# A minibinder on the sheet and tail of a BFN domain

The binder covered a largely hydrophobic surface of a BFN domain-containing protein from Loigolactobacillus, spanning several β-strands, a nearby helical stretch and the loop that forms the C-terminal tail. All structures and effects here come from computer prediction, and none was confirmed by experiment.

Target sequence: MKQIAGTIMLFDDNGEPNFLVTEKADRYHLLLTTQEAHKTPLASILGMLKWQLGVDVTMLRLSELSNVIIRGNDVSLFVFKWGTLTPQQLADNIEKLRQAGYTFERPKKLRGLLAEIDMSGVPHFD

Starting binder, 65 residues in four helices: PESIEVLKRAVRYMRNGEYEKLIELYKKYGKELDKGIREYVEKHPETEKALKPFRFVVKMMAASQ

Folding the sequences together gives this model.
């Protein structure tokens, strides 16, 4: 069964990207779900965001879709970005996500998560 | 800079965990990196399974609003 993963990319005041993740057992994880019956993978991950996490998905834009391999599993990874939001709209969405256990974290904190993406074939340039 | 040299730098930064430098490299030379990856995969097809995710991670880190 193909797993579906998702995140939202949000830039902080320094212009650095932060990614939506949840922390379990001192490790960060992306949104994870499986394809719902009679729905596309995109509809399934948007449904999770809307109905489980309370996010207003009408302002989300799909930035990237990639098939990656994580720990031997094929994963469809959906990366979203916000369209234009007022500061209050952004704060409201962030608070809903925080209440559901999801936060935006910098790539430096995500080293373990990034290391799970299969990079074994990347060339070594001596 | 040549596309292969940009690719070599990007890979070095990723391996060293120098993510800020990697982001700056992509913002300045993203086209060269994309070309370097494409050309390298064409010559070395076995690298595609790793270089596509690599490009994806770099692109997502460097994307701006």
């Amino acid at each position: 069964m193909k797993q579906i993963a998702g995140t939202i990319m949000l830039f902080d005041d320094n212009g650095e990207p932060n990614f939506l993740v949840t922390e379990k057992a001192d490790r960060y994880h992306l949104l994870l779900t499986t394809q719902e019956a009679h729905k596309t993978p995109l509809a399934s991950i948007l449904g999770m965001l809307k109905w489980q996490l309370g996010v207003d998905v009408t302002m989300l834009r799909l930035s990237e879709l990639s098939n990656v391999i994580i720990r031997g599993n094929d994963v469809s990874l959906f990366v979203f970005k916000w369209g234009t939001l007022t500061p209050q709209q952004l704060a409201d969405n962030i608070e809903k996500l925080r209440q559901a256990g999801y936060t935006f974290e910098r790539p430096k904190k995500l080293r373990g998560l990034l290391a799970e993406i299969d990079m074994s074939g990347v060339p070594h340039f001596d | 800079p040549e596309s292969i040299e940009v690719l070599k730098r990007a890979v070095r930064y990723m391996r060293n965990g120098e993510y800020e430098k990697l982001i700056e490299l992509y913002k300045k030379y993203g086209k060269e990196l994309d070309k370097g990856i494409r050309e390298y995969v064409e010559k070395h097809p076995e690298t595609e399974k790793a270089l596509k995710p690599f490009r994806f991670v770099v692109k997502m880190m460097a994307a701006s609003q």

Helix 1 of the binder lay against the target's tail, while helix 4 ran across the strands. Each variant was compared with the reference, the best design up to that point.

## Helix 4 and the binder's C-terminal end

The variant carrying Phe56 to Trp and Met61 to Leu showed no real change in predicted affinity. In helix 4, Trp56 kept target Leu77 and Val79 but traded Glu64 and Ser66 for Ile117, while position 61 moved from target Pro107 to Leu114. These exchanges may have balanced out, and the starting design remained the reference.

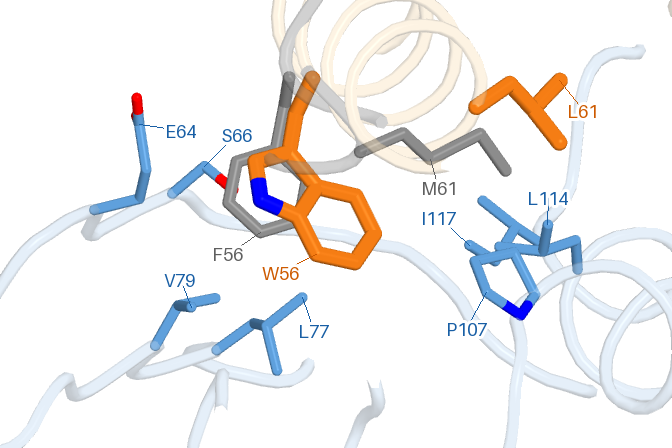
Phe56 to Trp and Met61 to Leu near target Leu77, Val79, Pro107 and Leu114, with old side chains gray, new ones orange and target residues blue. Throughout, dashed lines are the polar contacts of just the one model drawn; the text goes by what most predictions agree on, which may be fewer bonds.

I'd call Ala63 to Ser neutral for predicted binding. In the binder's terminal loop, alanine had only grazed target Met9 and Phe11, whereas serine rested on Pro17. One small side chain apparently served as well as another, and the substitution was not kept.

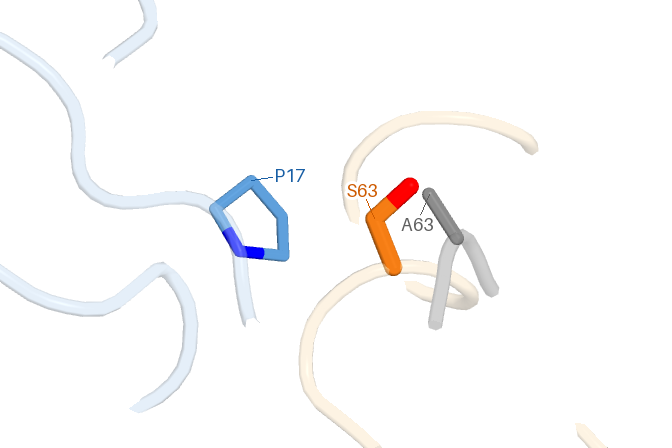
Ala63 to Ser beside target Pro17, with the old binder laid onto the new pose.

The combination of Tyr19 to Trp, Tyr40 to Met and Ser64 to Met was detrimental to modelled binding and was dropped. Tyr19 in helix 2 had skimmed the target's helical stretch, Tyr40 in helix 3 had lain on target Pro123 and Phe125, and Ser64 had touched target Phe11. The variant could not be placed reliably, so the cause stayed unresolved.

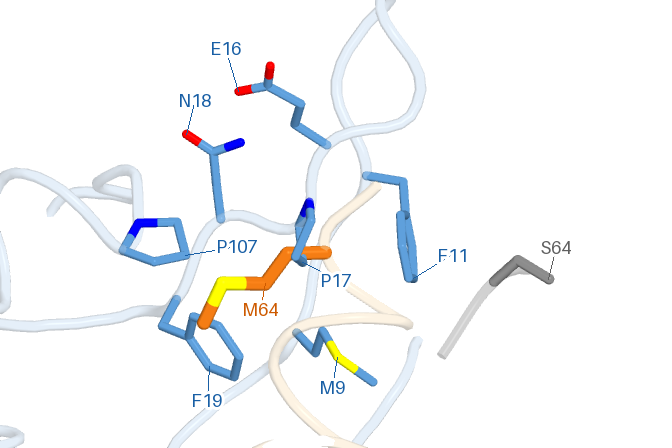
Ser64 to Met near target Phe11 and Pro17, with the variant laid onto the earlier design's pose.

## Helix 1 and the target's tail

Compared with the reference, the binder carrying Arg15 to His had about the same predicted affinity. Arginine had hydrogen-bonded to target His124 and the backbone of Val122 and Pro123. Histidine lost those bonds but packed against Val122 and His124, while binder Met14 reached Val122 and Glu20 paired with target Arg111. The gains perhaps offset the losses, and the reference stood.

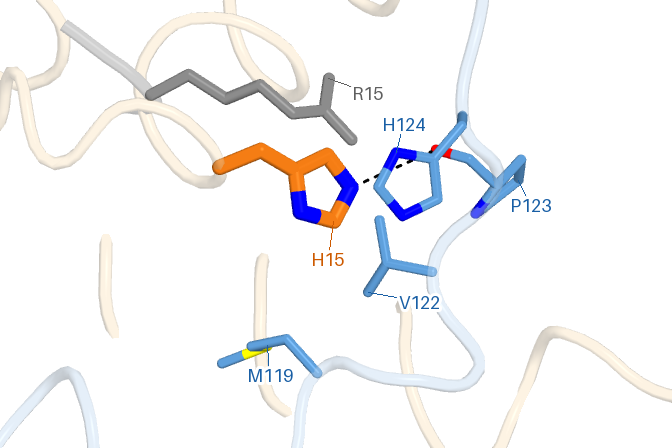
Arg15 to His beside target Val122, Pro123 and His124.

Pairing Leu7 to Phe with Arg15 to His made a winner for predicted binding, and the new reference. Phe7 lay on target Phe125 as leucine had, now offering ring against ring. This time His15 kept the backbone hydrogen bonds, and binder Arg12 and Leu51 gained contacts with Phe125 and Val122, respectively. Since His15 alone had been neutral, Phe7 probably supplied the gain, alone or in concert with it.

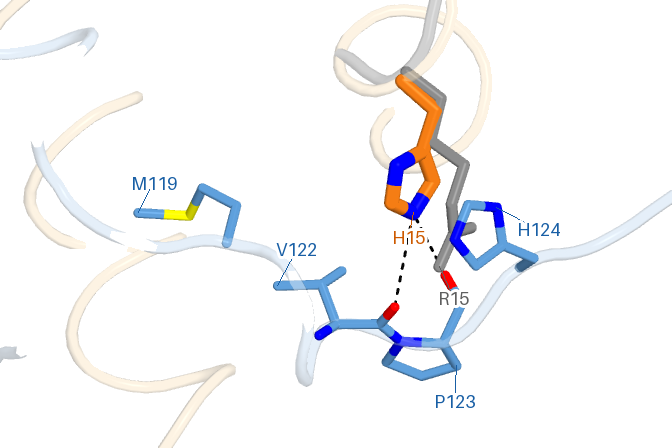
Arg15 to His beside target Val122, Pro123 and His124, with the old binder laid onto the new pose.

## The hydrophobic patch and its charged rim

Together, Leu51 to Lys and Pro53 to Gly were highly detrimental to predicted binding, and neither was kept. These helix 4 residues had covered target Val122 and Pro123, and Val68, respectively. No dependable pose emerged. Lysine plausibly put a charge into a greasy contact, while glycine removed a side chain and may have loosened the helix.

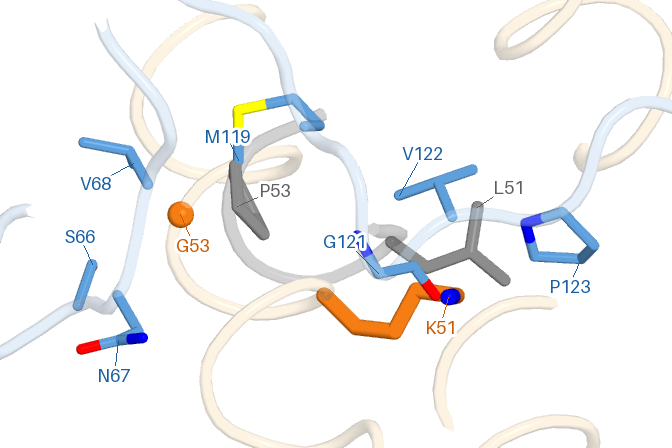
Leu51 to Lys and Pro53 to Gly near target Val68, Val122 and Pro123.

The variant carrying Val11 to Ser, Arg55 to Leu and Val57 to Glu showed a large loss of predicted affinity and was discarded. Val11 had touched target Val122 and Phe125, Arg55 had formed a salt bridge with target Glu64, and Val57 had sat on target Ile117 and Met119. Two hydrophobic contacts turned polar and a charge pair became impossible, but without a trustworthy pose the causes could not be separated.

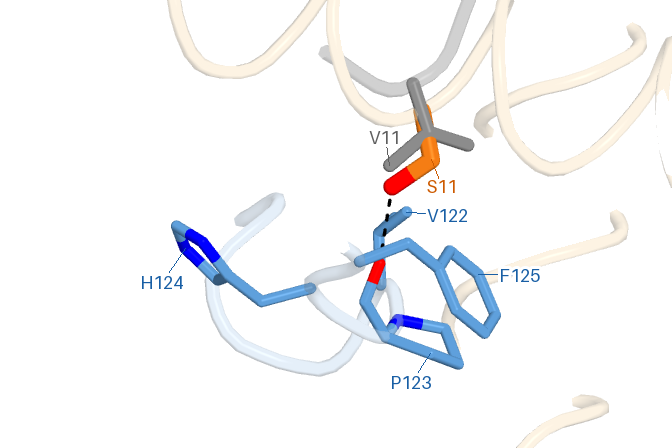
Val11 to Ser near target Val122 and Phe125.

I'd rate Glu20 to Asp with Phe56 to Ile a winner for modelled binding, and both entered the reference. In helix 2, Glu20 had lacked a steady partner, whereas the shorter Asp20 formed a salt bridge with target Arg111. Ile56 sat on target Glu64 and Ser66, giving up Leu77 and Val79. Binder Tyr19 also settled on Arg111, and Lys27 and Lys59 paired with target Glu16 and Glu64. Better charge pairing may explain the gain, though neither substitution was tested alone.

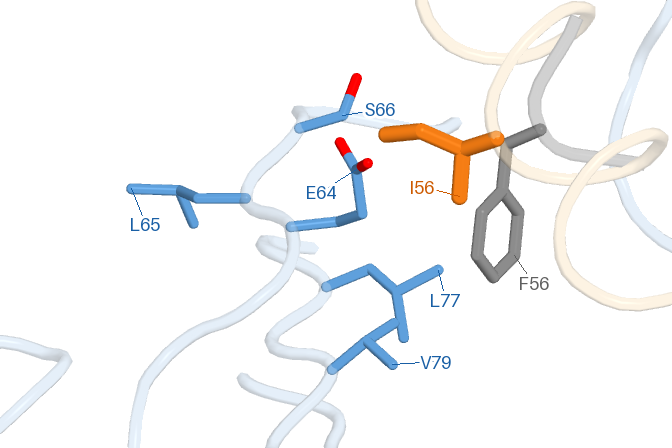
Phe56 to Ile near target Glu64, Ser66, Leu77 and Val79.

Ala50 to Leu with Lys59 to Ser was severely detrimental to computed binding, so the reference stayed. Ala50 had fitted against target Gly121 and Val122, where leucine may have been too bulky, and serine could not replace the salt bridge from Lys59 to target Glu64. Both explanations are tentative because the variant's placement was uncertain.

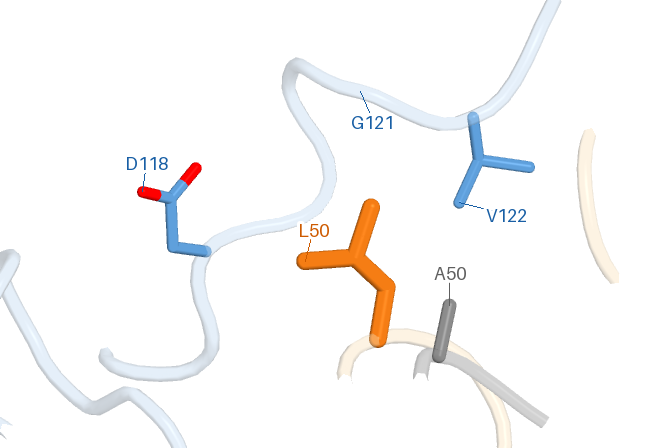
Ala50 to Leu near target Gly121 and Val122.

The binder carrying Lys52 to Gln, Pro53 to Ala and Phe54 to Met gained predicted affinity and became the reference. Position 52 remained peripheral, Ala53 only brushed target Val68 where proline had pressed on it, and Met54 kept phenylalanine's partners, target Met119 and Val122. Binder Lys49 now reached target Ile69 and Asp74, and Ala50 met Met119, although the Lys27 salt bridge disappeared. Removing a proline and adding a flexible side chain may have let helix 4 settle better.

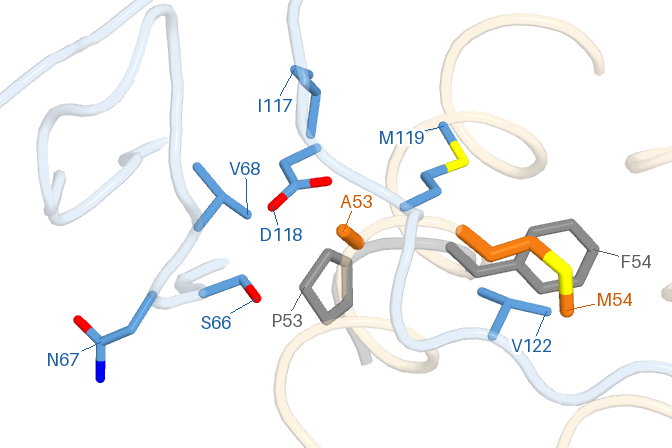
Pro53 to Ala and Phe54 to Met near target Val68, Met119 and Val122.

## The edges of the interface

I'd call Ala63 to Leu with Gln65 to Arg a heavy loser for predicted binding, and it was set aside. Ala63 had nestled among target Met9, Phe11 and Pro17, but leucine touched only Met9. Arg65 stayed on Phe11 and added a backbone hydrogen bond to target Gly15. Leucine may have outgrown its niche, though a cost from arginine could not be excluded.

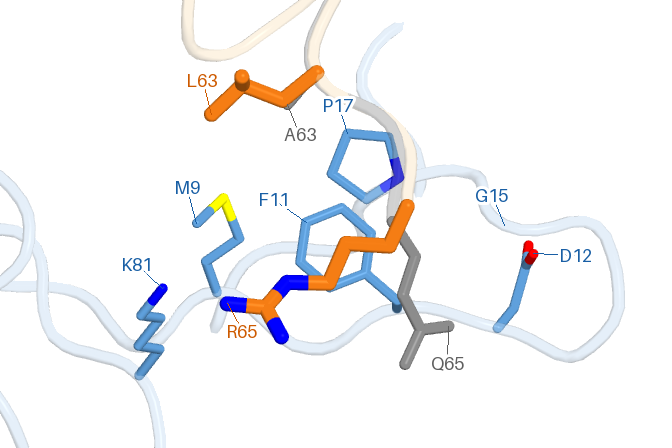
Ala63 to Leu and Gln65 to Arg near target Met9, Phe11, Gly15 and Pro17.

For modelled binding, His15 to Asn was detrimental, and histidine stayed. Asparagine kept the hydrogen bond to the backbone of target Pro123 and added one to His124, but lost the packing against Val122. Being smaller than either histidine or arginine, it probably covered too little of the tail for the extra bond to compensate.

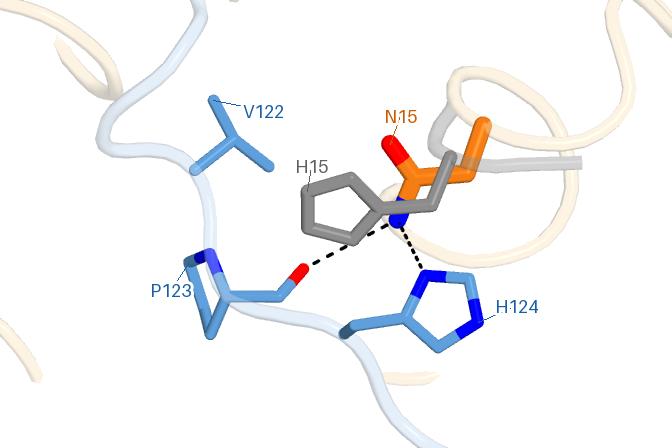
His15 to Asn beside target Val122, Pro123 and His124.

Relative to the reference, the variant with Gly17 to Lys and Lys49 to Arg showed higher predicted affinity, and both were carried forward. Position 17, in a binder loop, made no lasting target contact either way. Arg49 stayed on target Ile69 but switched its salt bridge from Asp74 to Asp118, and several packing contacts shifted elsewhere. Arginine's reach may have helped, although an indirect effect of Lys17 was also possible.

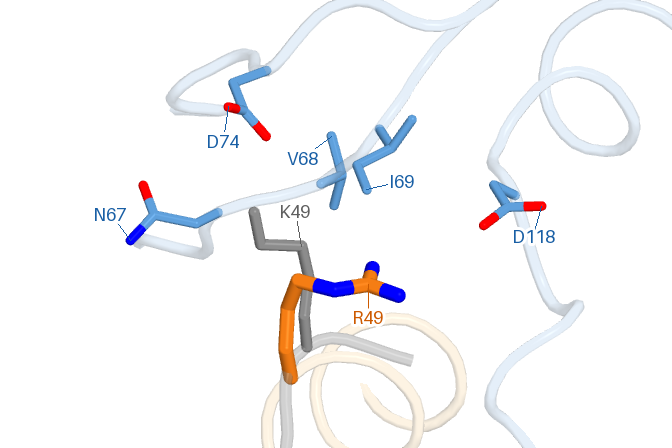
Lys49 to Arg near target Ile69, Asp74 and Asp118.

## Contacts along the strands and tail

Arg55 to Leu with Ile56 to Phe was a loser by a wide margin for predicted binding and was not retained. Phe56 added contacts with target Leu77, Val79 and Ile117, but Leu55 lost the salt bridge to target Glu64, and binder Lys59 stopped packing against that residue. Earlier references had accommodated Phe56, so the missing charge was the likelier cause, though it was never isolated.

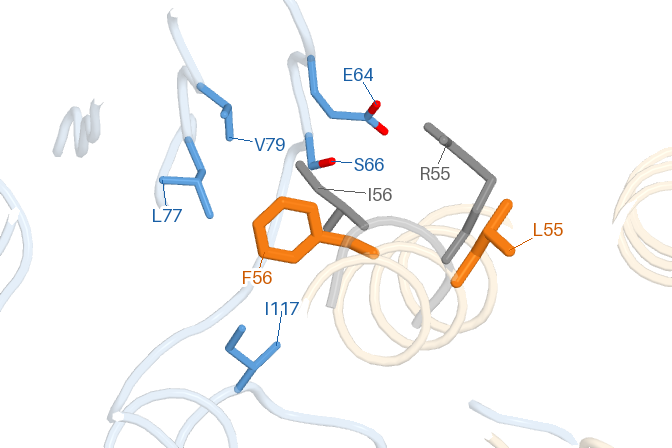
Arg55 to Leu and Ile56 to Phe near target Glu64, Leu77, Val79 and Ile117.

Phe7 to Trp with Ser64 to Tyr was strongly detrimental to computed binding, leaving the reference unchanged. Trp7 touched target Pro123 as well as Phe125, and Tyr64 lay on target Gly15, which serine had barely reached. These added contacts did not explain the loss; either large ring may have strained the fit.

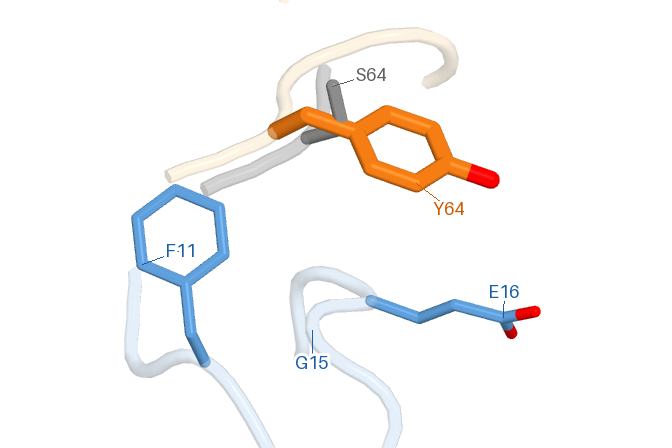
Ser64 to Tyr near target Phe11, Gly15 and Glu16.

The binder carrying Ala63 to Gly lost predicted affinity, so alanine was retained. Its methyl group had rested on target Phe11, whereas glycine merely grazed Pro17. Taken with the serine and leucine variants, this suggested a site suited to a small side chain rather than none.

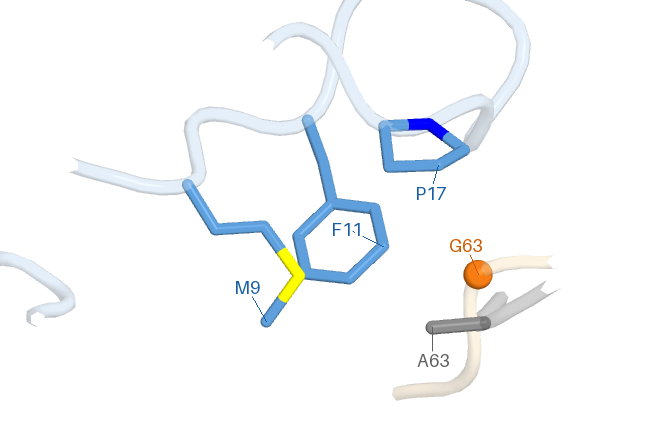
Ala63 to Gly near target Met9, Phe11 and Pro17.

I'd count Val11 to Ala a winner for predicted binding, and it joined the reference. The smaller helix 1 residue kept target Phe125 and released Val122, while binder Ile56 regained target Leu77 and Val79. Trimming this side chain may have let the whole binder sit better on the strands. It also suggested that smallness alone had not undone the earlier variant containing Ser11.

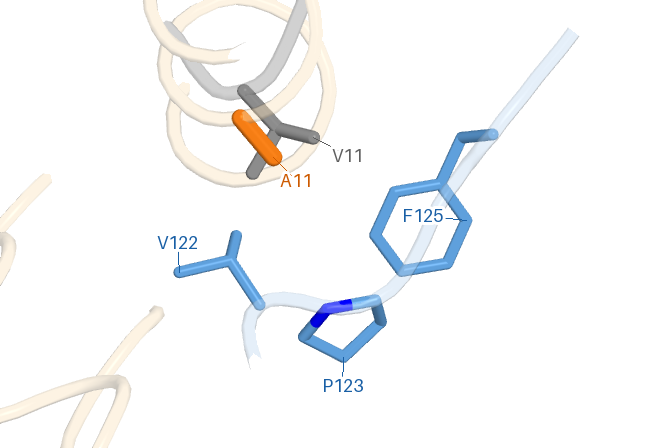
Val11 to Ala near target Val122, Pro123 and Phe125.

## What this surface wants from a binder

That variant was the best overall, with a confidently modelled interface and far better predicted binding than the start. It carried Phe7, Ala11, His15, Lys17, Asp20, Arg49, Gln52, Ala53, Met54 and Ile56.

Final binder: PESIEVFKRAARYMHNKEYDKLIELYKKYGKELDKGIREYVEKHPETERALQAMRIVVKMMAASQ

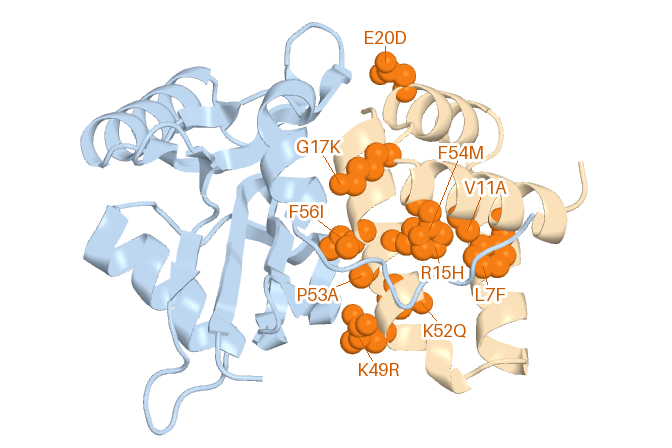
The final complex, with the target pale blue, the binder pale orange and side chains that differ from the start as orange spheres.

The predictions favored a close hydrophobic fit around the target's tail. Binder Phe7, Ala11 and Tyr40 met target Phe125, while Ala50, Leu51, Met54 and Val57 covered the stretch from Met119 to Pro123. Position 15 did best with histidine or arginine, both able to pack against the tail and hydrogen-bond to its backbone. On the strands, the best design used a medium-sized hydrophobic residue at binder position 56, and position 63 suited alanine or serine.

Around that core, the models favored complementary charges: binder Arg55 and Lys59 for target Glu64, and binder Asp20 for target Arg111. They argued against shrinking position 15 to asparagine or 63 to glycine. On the weaker evidence of combined substitutions, they also disfavored removing the charges facing Glu64, putting charges at binder positions 51 or 57, and adding bulk at 50, 63 or 64 or beyond phenylalanine at 7. Fit appeared to matter more than side-chain size or the number of neighbors touched.